User: The target is a Cache domain-containing protein from Microbacteriaceae.

Target sequence: MSIETAAGEAAAQIASWFDDLFSELDALSSRISTMMIEAKGSRERFVEADLKLVKSITRGFLAKHPFVEAAGVILAPGTIDDDRGTIEWWRNDDGGADGKVIFNLAPEAGSFYDFQNLTWFDNAVRTGARAITGPHVDFGGLDQYIMTLTAALELGQDTIGMVGCDAEVRDIEAVIVPMLRRIPGDAALINADNRVVLGNSGRFLVGNRVRSEPHRGGFLPVESPSLGLSVVYAEHAS

Starting minibinder: MSAQEVKKRAEELIKKNFGDRFTVSLDEEDKILFIRDVSIRTQVIVKASQLKPADFERLKKFLERYLRRQ

A model of the two together, with the target as the first chain:
Amino acid sequence: MSIETAAGEAAAQIASWFDDLFSELDALSSRISTMMIEAKGSRERFVEADLKLVKSITRGFLAKHPFVEAAGVILAPGTIDDDRGTIEWWRNDDGGADGKVIFNLAPEAGSFYDFQNLTWFDNAVRTGARAITGPHVDFGGLDQYIMTLTAALELGQDTIGMVGCDAEVRDIEAVIVPMLRRIPGDAALINADNRVVLGNSGRFLVGNRVRSEPHRGGFLPVESPSLGLSVVYAEHAS
Amino acid sequence: MSAQEVKKRAEELIKKNFGDRFTVSLDEEDKILFIRDVSIRTQVIVKASQLKPADFERLKKFLERYLRRQ
Repeated sequence: MSIETAAGEAAAQIASWFDDLFSELDALSSRISTMMIEAKGSRERFVEADLKLVKSITRGFLAKHPFVEAAGVILAPGTIDDDRGTIEWWRNDDGGADGKVIFNLAPEAGSFYDFQNLTWFDNAVRTGARAITGPHVDFGGLDQYIMTLTAALELGQDTIGMVGCDAEVRDIEAVIVPMLRRIPGDAALINADNRVVLGNSGRFLVGNRVRSEPHRGGFLPVESPSLGLSVVYAEHAS
Repeated sequence: MSAQEVKKRAEELIKKNFGDRFTVSLDEEDKILFIRDVSIRTQVIVKASQLKPADFERLKKFLERYLRRQ
């Protein structure tokens, strides 16, 4: 099997894995929006009590996906609180009790978690598209090296926020790196900015840009719309 | 705090607590810090804007946890 054919098979396998996970996020989003609409009833505005089942719905998702560190919803300002967004985020398997993640949302605080100015929030609200953010260390949130996967939370034709999940990079690597290792060469997953997300060797370090097509290699798109992912591959130096 | 000031403060914290185990570099265009583990040729990504003065103790604790998992 040629390296190009093996890279194509890996890209397809990666696309399928992301599509399956994002389909589950879409389902989570639909369950949460349905619950919110039912709780609101005939009132004009949502209130905090309309989120009462977010925890149990989210924990159902977390139980189904043990590799996920945390998941939940973020609502844009104006949905419940006119001036601030709302975050309901829950850790997976954190002793089973009440694993709510606490964010500092006071704008004047030195430790303020300014989610509205993060790239993933802006992209999700503006486009309503699936998105992957990271890898990065989420200081002020989980304080872990994670990737965040988000899907739009829509009520009718309006995007009011997003549903998302966090996974440690090492746990995503445990799934994706074996797929890349089927390629007889060095390979990596890269994002739309040509930065390495993760790879199968030290040739492609996370965060570095791949400036040009590698010698005796290439790029292949990961066919998962809106994510902008590609596989870069190169034969081992002889 | 500018991205260069964040880089400098991260370098000082790392040198004090971890010696030469980690190096810090900065992508000025995207304001991204790379904290590289010199011994195993891996690195982690930190957005400079997410490392405010209150968060440097969190960076120290993160790197301590990282080393325990090696």

All structures and effects on binding here are computed predictions, not measurements.

In the first trial, does p.Ile32Glu with p.Arg58Met give the binder better affinity than this parent sequence has?

Expert: No, far poorer predicted affinity, so the parent sequence stays. In binder strand 2, Glu32 forms a salt bridge with target Arg195, which isoleucine only grazes. In helix 2, Met58 still rests against target Phe139 and Asp143 but loses arginine's salt bridge to Asp143. That loss may outweigh the new charge pair, though the trial does not separate the substitutions.

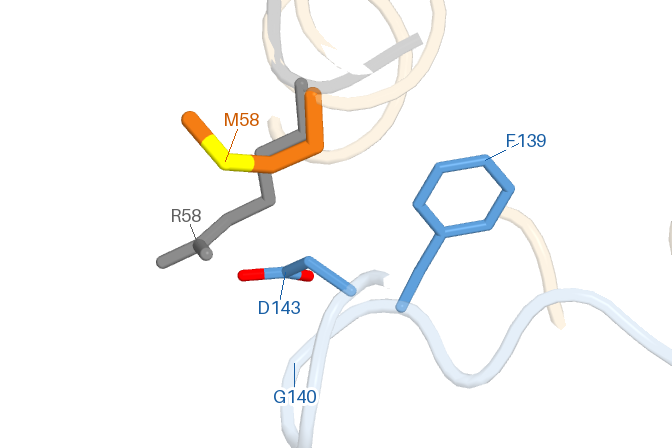
Binder p.Arg58Met, with the old side chain gray, the new one orange, and target Phe139, Gly140 and Asp143 blue. Dashes in these pictures mark polar contacts in a single prediction; the text goes by what most predictions agree on, which may be fewer bonds.

User: Which better describes the p.Gln43Arg, p.Ile45Val variant: a stronger binder than the parent sequence, or a weaker one?

Expert: A stronger binder, as predicted, and both substitutions carry forward. In binder strand 3, Arg43 keeps glutamine's hydrogen bonds to target Asn208 and the Val206 backbone, and adds packing against Val206. The smaller Val45 retains the backbone hydrogen bond with target Val137 and contact with Val206, but gives up Pro135 and Gly207. Binder Glu29 also gains a salt bridge with target Arg211, which may contribute.

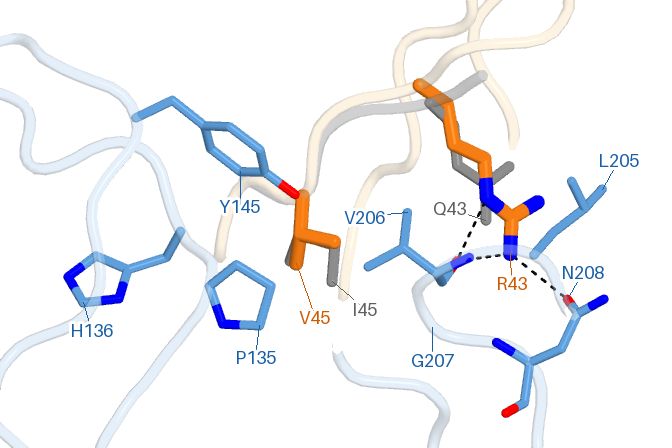
Binder p.Ile45Val and p.Gln43Arg with target Pro135, Val206, Gly207 and Asn208.

User: Would the p.Val44Tyr, p.Lys52Pro variant bind less well than the new parent sequence?

Expert: Yes, it is predicted to bind less well and is set aside. In binder strand 3, Val44 contacts target Val137 and Tyr145, whereas Tyr44 meets only Tyr145. In a binder loop, Pro52 loses lysine's hydrogen bond to the target Phe112 backbone and just brushes Gly110 and Ser111. Either loss could matter, as could proline's rigidity.

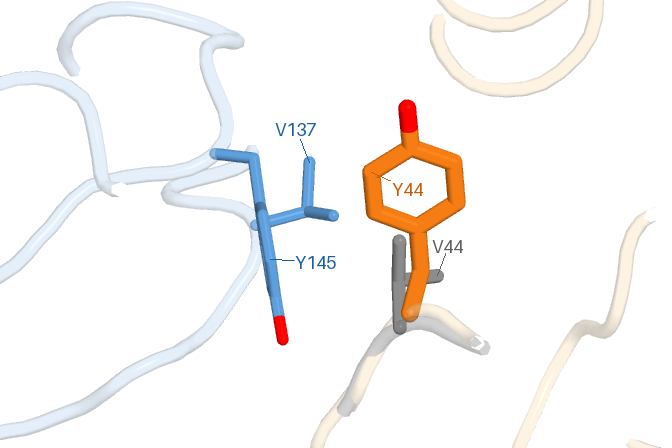
Binder p.Val44Tyr with target Val137 and Tyr145.

User: Does p.Val44Tyr with p.Asp55Leu give better affinity than the parent sequence has?

Expert: Yes, better predicted affinity, and both join the parent sequence. Binder Tyr44 again lies against target Tyr145. In helix 2, Asp55 has no lasting contact, while Leu55 nestles against target Ser111, Phe139 and Gly140. Binder Gln50 gains a hydrogen bond to target Asp138, although binder Arg43 and Val45 stop packing against target Val206, and binder Arg58 leaves target Gly140. Since Tyr44 also appears in the previous trial, the difference probably comes from placing nonpolar leucine beside target Phe139, avoiding the proline, or both.

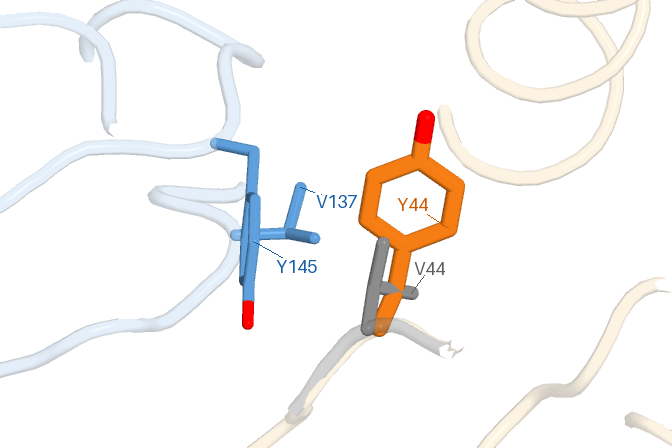
Binder p.Val44Tyr beside target Val137 and Tyr145.

User: Is the p.Ile32Lys, p.Lys52Glu variant a stronger or weaker binder than the parent sequence?

Expert: A much weaker one by prediction, so it is dropped. Binder Lys32 replaces a faint contact with a positive charge near target Arg195, where repulsion is plausible. Binder Lys52 only skims target Gly110 and Phe112 in this parent sequence, and Glu52 skims Gly110 alone. The bond from binder Gln50 to target Asp138 also disappears, along with some helix 2 packing.

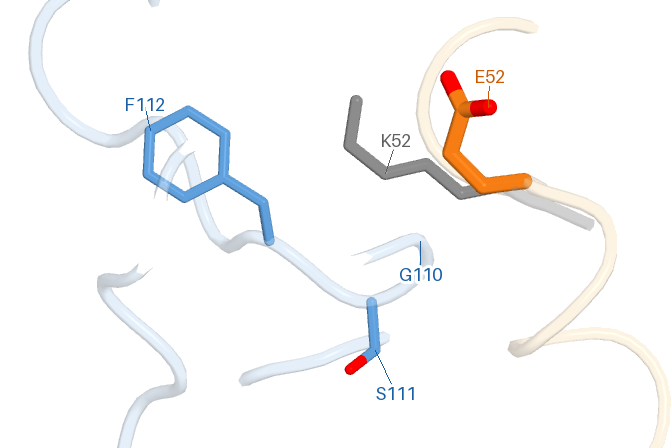
Binder p.Lys52Glu with target Gly110, Ser111 and Phe112.

User: Would the p.Lys47Pro, p.Leu55Arg variant bind less well than the parent sequence?

Expert: Yes, far less well as modelled, and neither substitution is kept. Binder Pro47 trades lysine's glancing contacts with target Thr119 and Thr133 for packing against His136. Binder Arg55 still meets target Phe139 and Gly140, reaches Tyr113, and hydrogen-bonds to the Ser111 and Phe112 backbones, while binder Gln50 loses target Asp138. Despite the added contacts, proline may strain strand 3, and a charge may suit leucine's aromatic surroundings poorly.

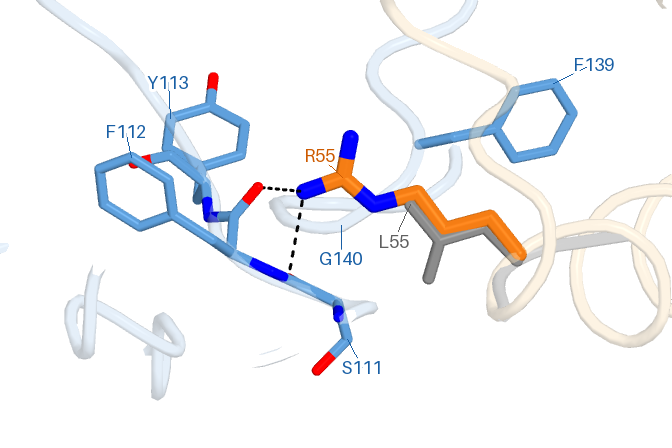
Binder p.Leu55Arg with target Ser111, Phe112, Tyr113 and Phe139.

User: Does p.Ala54Val with p.Phe62Ile improve on the parent sequence's affinity?

Expert: No, computed affinity is far poorer, so the parent sequence stands. In binder helix 2, Val54 touches target Gly110 and Ser111 as alanine does. Binder Phe62 spans target Val137, Phe139, Gln144 and Tyr145, but Ile62 reaches only Phe139 and Asp143. Binder Gln50 and Leu55 lose contacts too. A broad ring seems to cover this patch better than a branched chain.

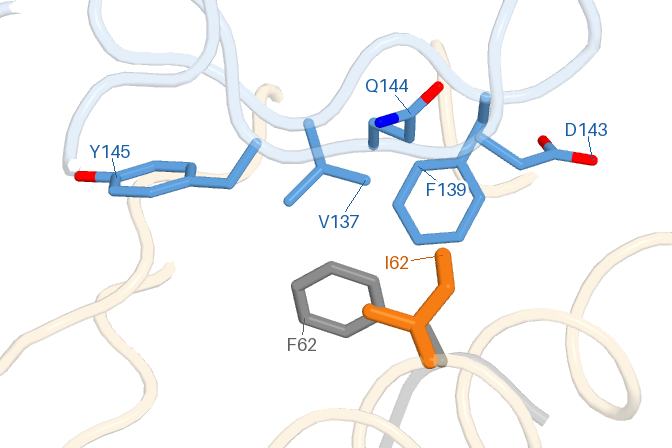
Binder p.Phe62Ile with target Val137, Phe139, Gln144 and Tyr145.

User: Which describes the p.Arg43Glu, p.Ala54Leu variant: stronger than the parent sequence, or weaker?

Expert: Weaker in the prediction, and it is not retained. Binder Glu43 loses the hydrogen bonds to target Asn208 and the Val206 backbone, leaving only light contact, perhaps because a carboxylate cannot donate hydrogen bonds as glutamine and arginine can. Binder Leu54 gains a backbone hydrogen bond with target Gly110 but loses alanine's contact with Ser111.

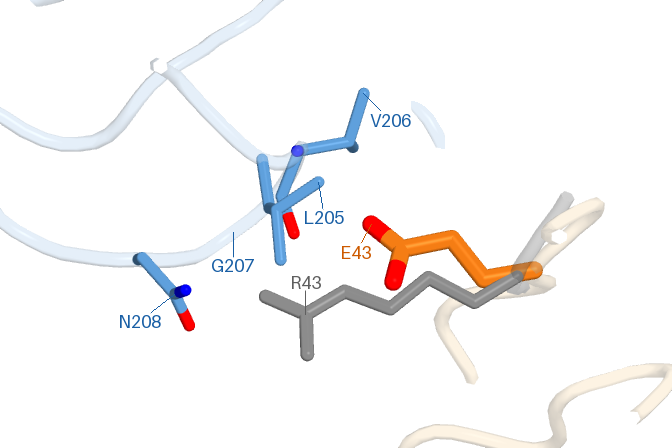
Binder p.Arg43Glu with target Leu205, Val206 and Asn208.

User: Would the p.Leu55Arg, p.Leu59Ser variant bind less well than the parent sequence?

Expert: Yes, it is expected to bind far less well and is discarded. Both binder leucines lie against target Phe139 in the parent sequence. The variant cannot be placed reliably, so its contacts are unknown, but replacing that nonpolar cover with charged and small polar side chains is a plausible cause.

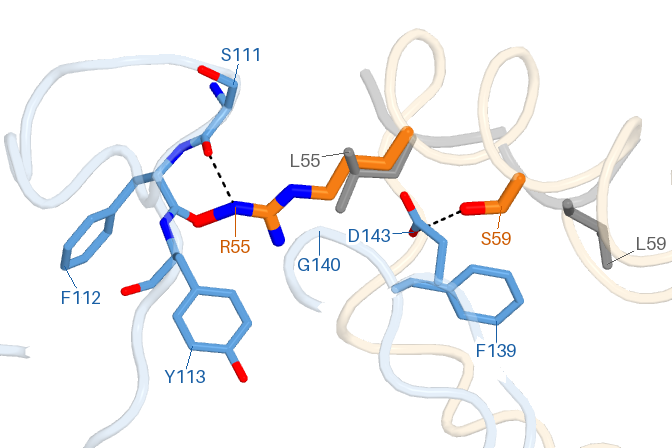
Binder p.Leu55Arg and p.Leu59Ser with target Ser111, Phe139 and Gly140.

User: Does p.Arg41Val with p.Phe62Gly give better affinity than the parent sequence has?

Expert: No, far poorer modelled affinity, so nothing carries forward. In a binder loop, Val41 meets target Gly202 as arginine does. Binder Gly62 gives up the ring's packing against target Val137, Phe139, Gln144 and Tyr145 and scarcely reaches Asp143. This again suggests the ring matters, and glycine may also loosen helix 2.

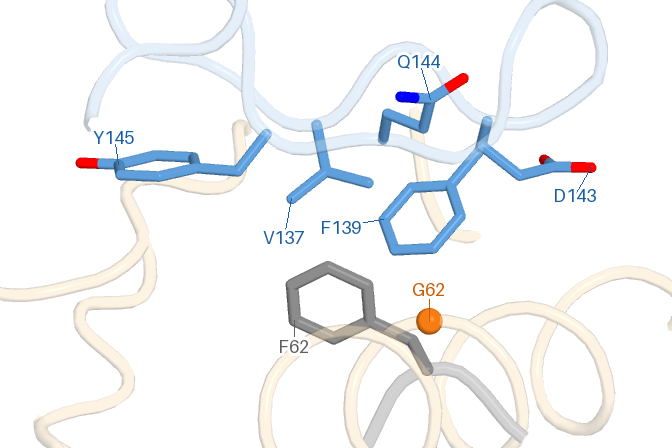
Binder p.Phe62Gly with target Val137, Phe139, Asp143 and Tyr145.

User: Is the p.Val45Tyr, p.Ala54Thr variant stronger or weaker than the parent sequence?

Expert: It is predicted to be much weaker and is dropped. Binder Tyr45 extends valine's packing from target Pro135 to Val206 and Gly207, but loses the backbone hydrogen bond with Val137. Binder Thr54 hydrogen-bonds to the target Gly110 backbone while leaving Ser111, and binder Phe62 loses target Phe139. The bulky tyrosine may disturb the pairing between binder and target strands.

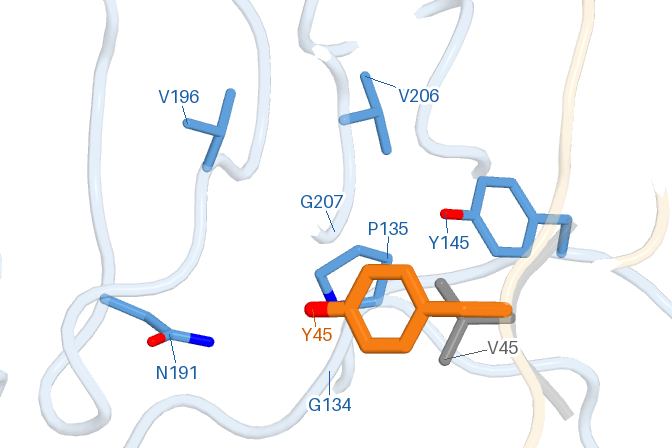
Binder p.Val45Tyr with target Pro135, Val206 and Gly207.

User: Would the p.Arg41Leu, p.Leu59Arg variant bind less well than the parent sequence?

Expert: Yes, far less well by prediction, so the parent sequence stays. There, binder Arg41 contacts target Gly202 and binder Leu59 contacts target Phe139, but the variant has no trustworthy bound arrangement to compare. Both trials that make position 59 polar end this way, suggesting it needs a nonpolar side chain, though neither changes it alone.

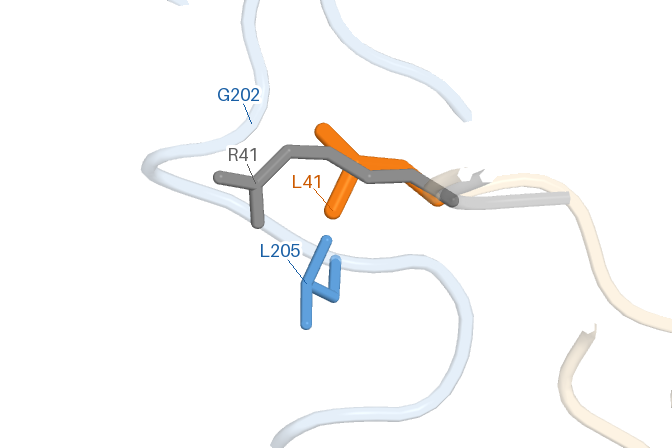
Binder p.Arg41Leu, overlaid on the parent sequence's pose, with target Gly202 and Leu205.

User: Does p.Lys52Gln with p.Leu55Ala give better affinity than the parent sequence has?

Expert: No, poorer predicted affinity, and neither is kept. Binder Gln52 loses lysine's already faint contacts. Binder Ala55 hardly reaches target Phe139, whereas leucine covers Ser111, Phe139 and Gly140. Binder Gln50 and Phe62 also lose contacts. Position 55 appears to need reach as well as nonpolar character.

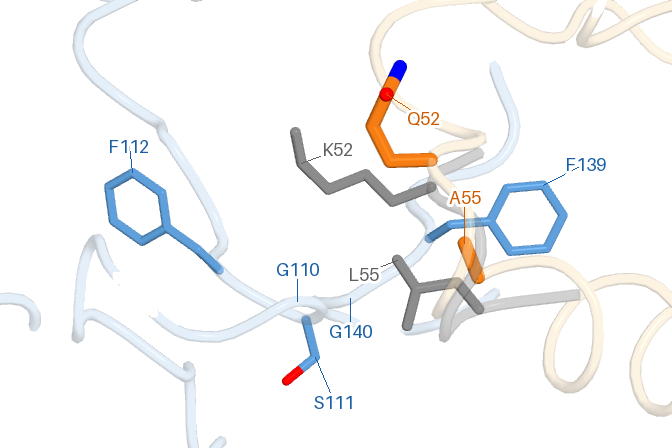
Binder p.Leu55Ala and p.Lys52Gln with target Ser111, Phe112, Phe139 and Gly140.

User: Is the p.Gln50Met, p.Lys52Arg variant a stronger binder than the parent sequence, or a weaker one?

Expert: Neither; it is predicted to bind about equally, and the parent sequence stays. In the binder loop, Met50 exchanges glutamine's hydrogen bond to target Asp138 for packing against Tyr113 and Leu118. Binder Arg52 settles against target Phe112, which lysine only brushes. The added packing may offset the lost bond.

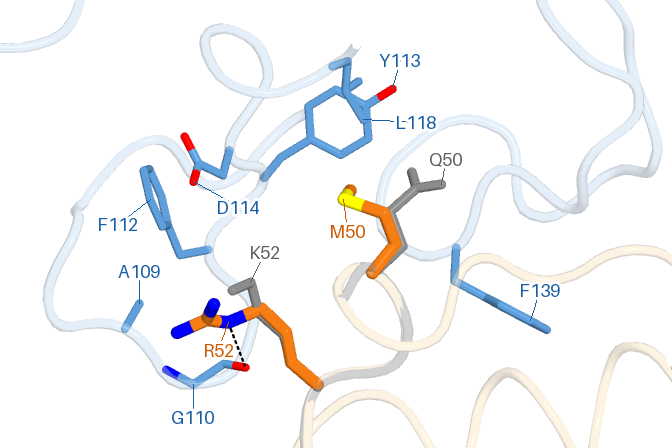
Binder p.Gln50Met and p.Lys52Arg with target Phe112, Tyr113 and Leu118.

User: Would the p.Asp30Glu, p.Lys47Ser variant bind less well than the parent sequence?

Expert: Yes, less well as computed, so it is set aside. Binder loop residue Glu30 keeps aspartate's salt bridges with target Arg195 and Arg209 and adds packing against Arg195. Binder Ser47 loses only marginal contact with target Thr119 and Thr133. These contacts do not explain the decline.

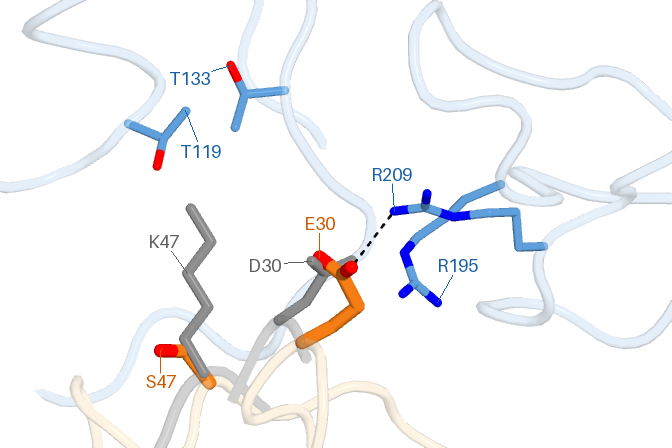
Binder p.Asp30Glu and p.Lys47Ser with target Thr119, Thr133, Arg195 and Arg209.

User: Does p.Ile32Leu with p.Tyr66Glu give better affinity than the parent sequence has?

Expert: Yes, better predicted affinity, and both carry forward. Binder Leu32 rests against target Arg195, which isoleucine only grazes. In helix 2, Tyr66 has no persistent target contact, while Glu66 forms a salt bridge with target Arg170. Binder Arg43 and Val45 regain packing against target Val206, and Arg43 adds a backbone hydrogen bond to target Tyr145. Either substitution, or both, could be responsible.

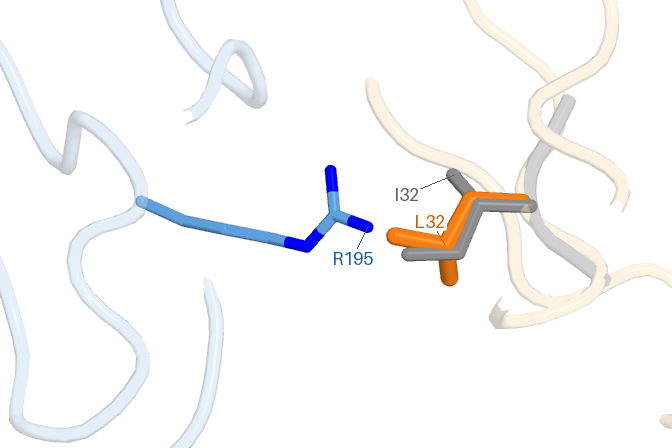
Binder p.Ile32Leu with target Arg195.

User: Is the p.Phe34Tyr, p.Arg58Tyr variant stronger or weaker than this parent sequence?

Expert: Weaker as modelled, so it is not adopted. In binder strand 2, Tyr34 keeps phenylalanine's contact with target Gly207 and adds hydrogen bonds to Arg195 and the Gly207 backbone. Binder Tyr58 still meets target Phe139 and Asp143 but lacks the salt bridge, and binder Phe62 loses target Phe139. As with methionine at position 58, the missing charge is a plausible cost.

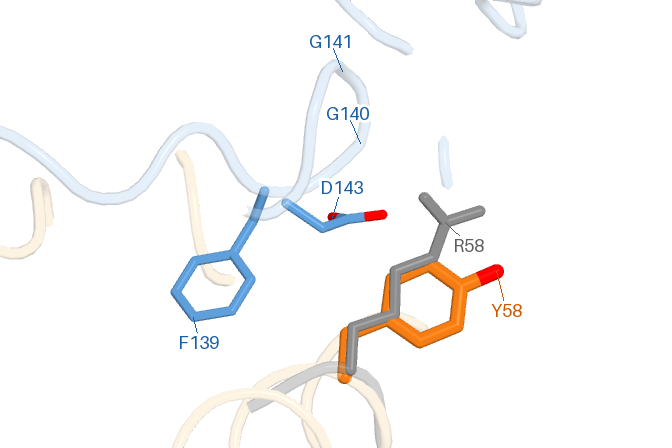
Binder p.Arg58Tyr with target Phe139, Gly140 and Asp143.

User: Which design is best overall, and what does this target want from a binder?

Expert: The best carries p.Ile32Leu, p.Gln43Arg, p.Val44Tyr, p.Ile45Val, p.Asp55Leu and p.Tyr66Glu. It is predicted to bind far better than the starting design, with a confidently modelled interface.

Final sequence: MSAQEVKKRAEELIKKNFGDRFTVSLDEEDKLLFIRDVSIRTRYVVKASQLKPALFERLKKFLERELRRQ

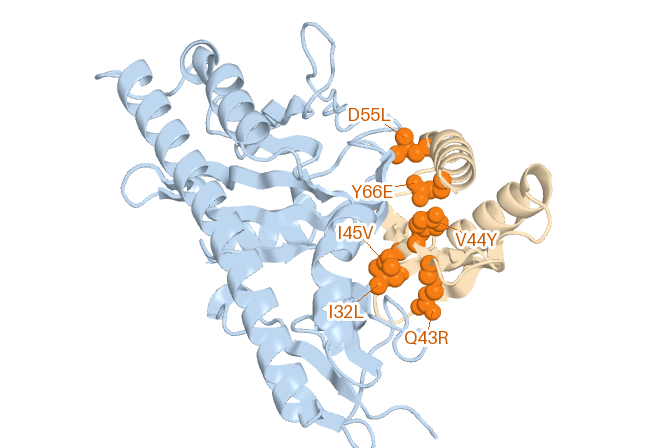
The whole final complex, with the target pale blue, the binder pale orange, and side chains that differ from the start as orange spheres.

The predictions favor a nonpolar binder surface around target Phe139, built from Val46, Leu51, Leu55, Leu59 and the aromatic Phe62. Beside it, they favor a compact Val45 whose backbone pairs with target Val137, and a hydrogen-bond donor such as Arg43 facing target Val206 and Asn208.

Around this core, they favor complementary charges: binder Arg58 against target Asp143, binder Glu66 against target Arg170, and binder Asp27, Glu29 and Asp30 near target Arg195 and Arg209, with an uncharged leucine at binder position 32.

They disfavor shrinking binder residues 55 or 62, placing polar side chains at 55 or 59, removing the charge at 58, and introducing glutamate at 43, tyrosine at 45 or proline at 47. Because every trial pairs substitutions, these preferences are inferences, firmest where different trials agree.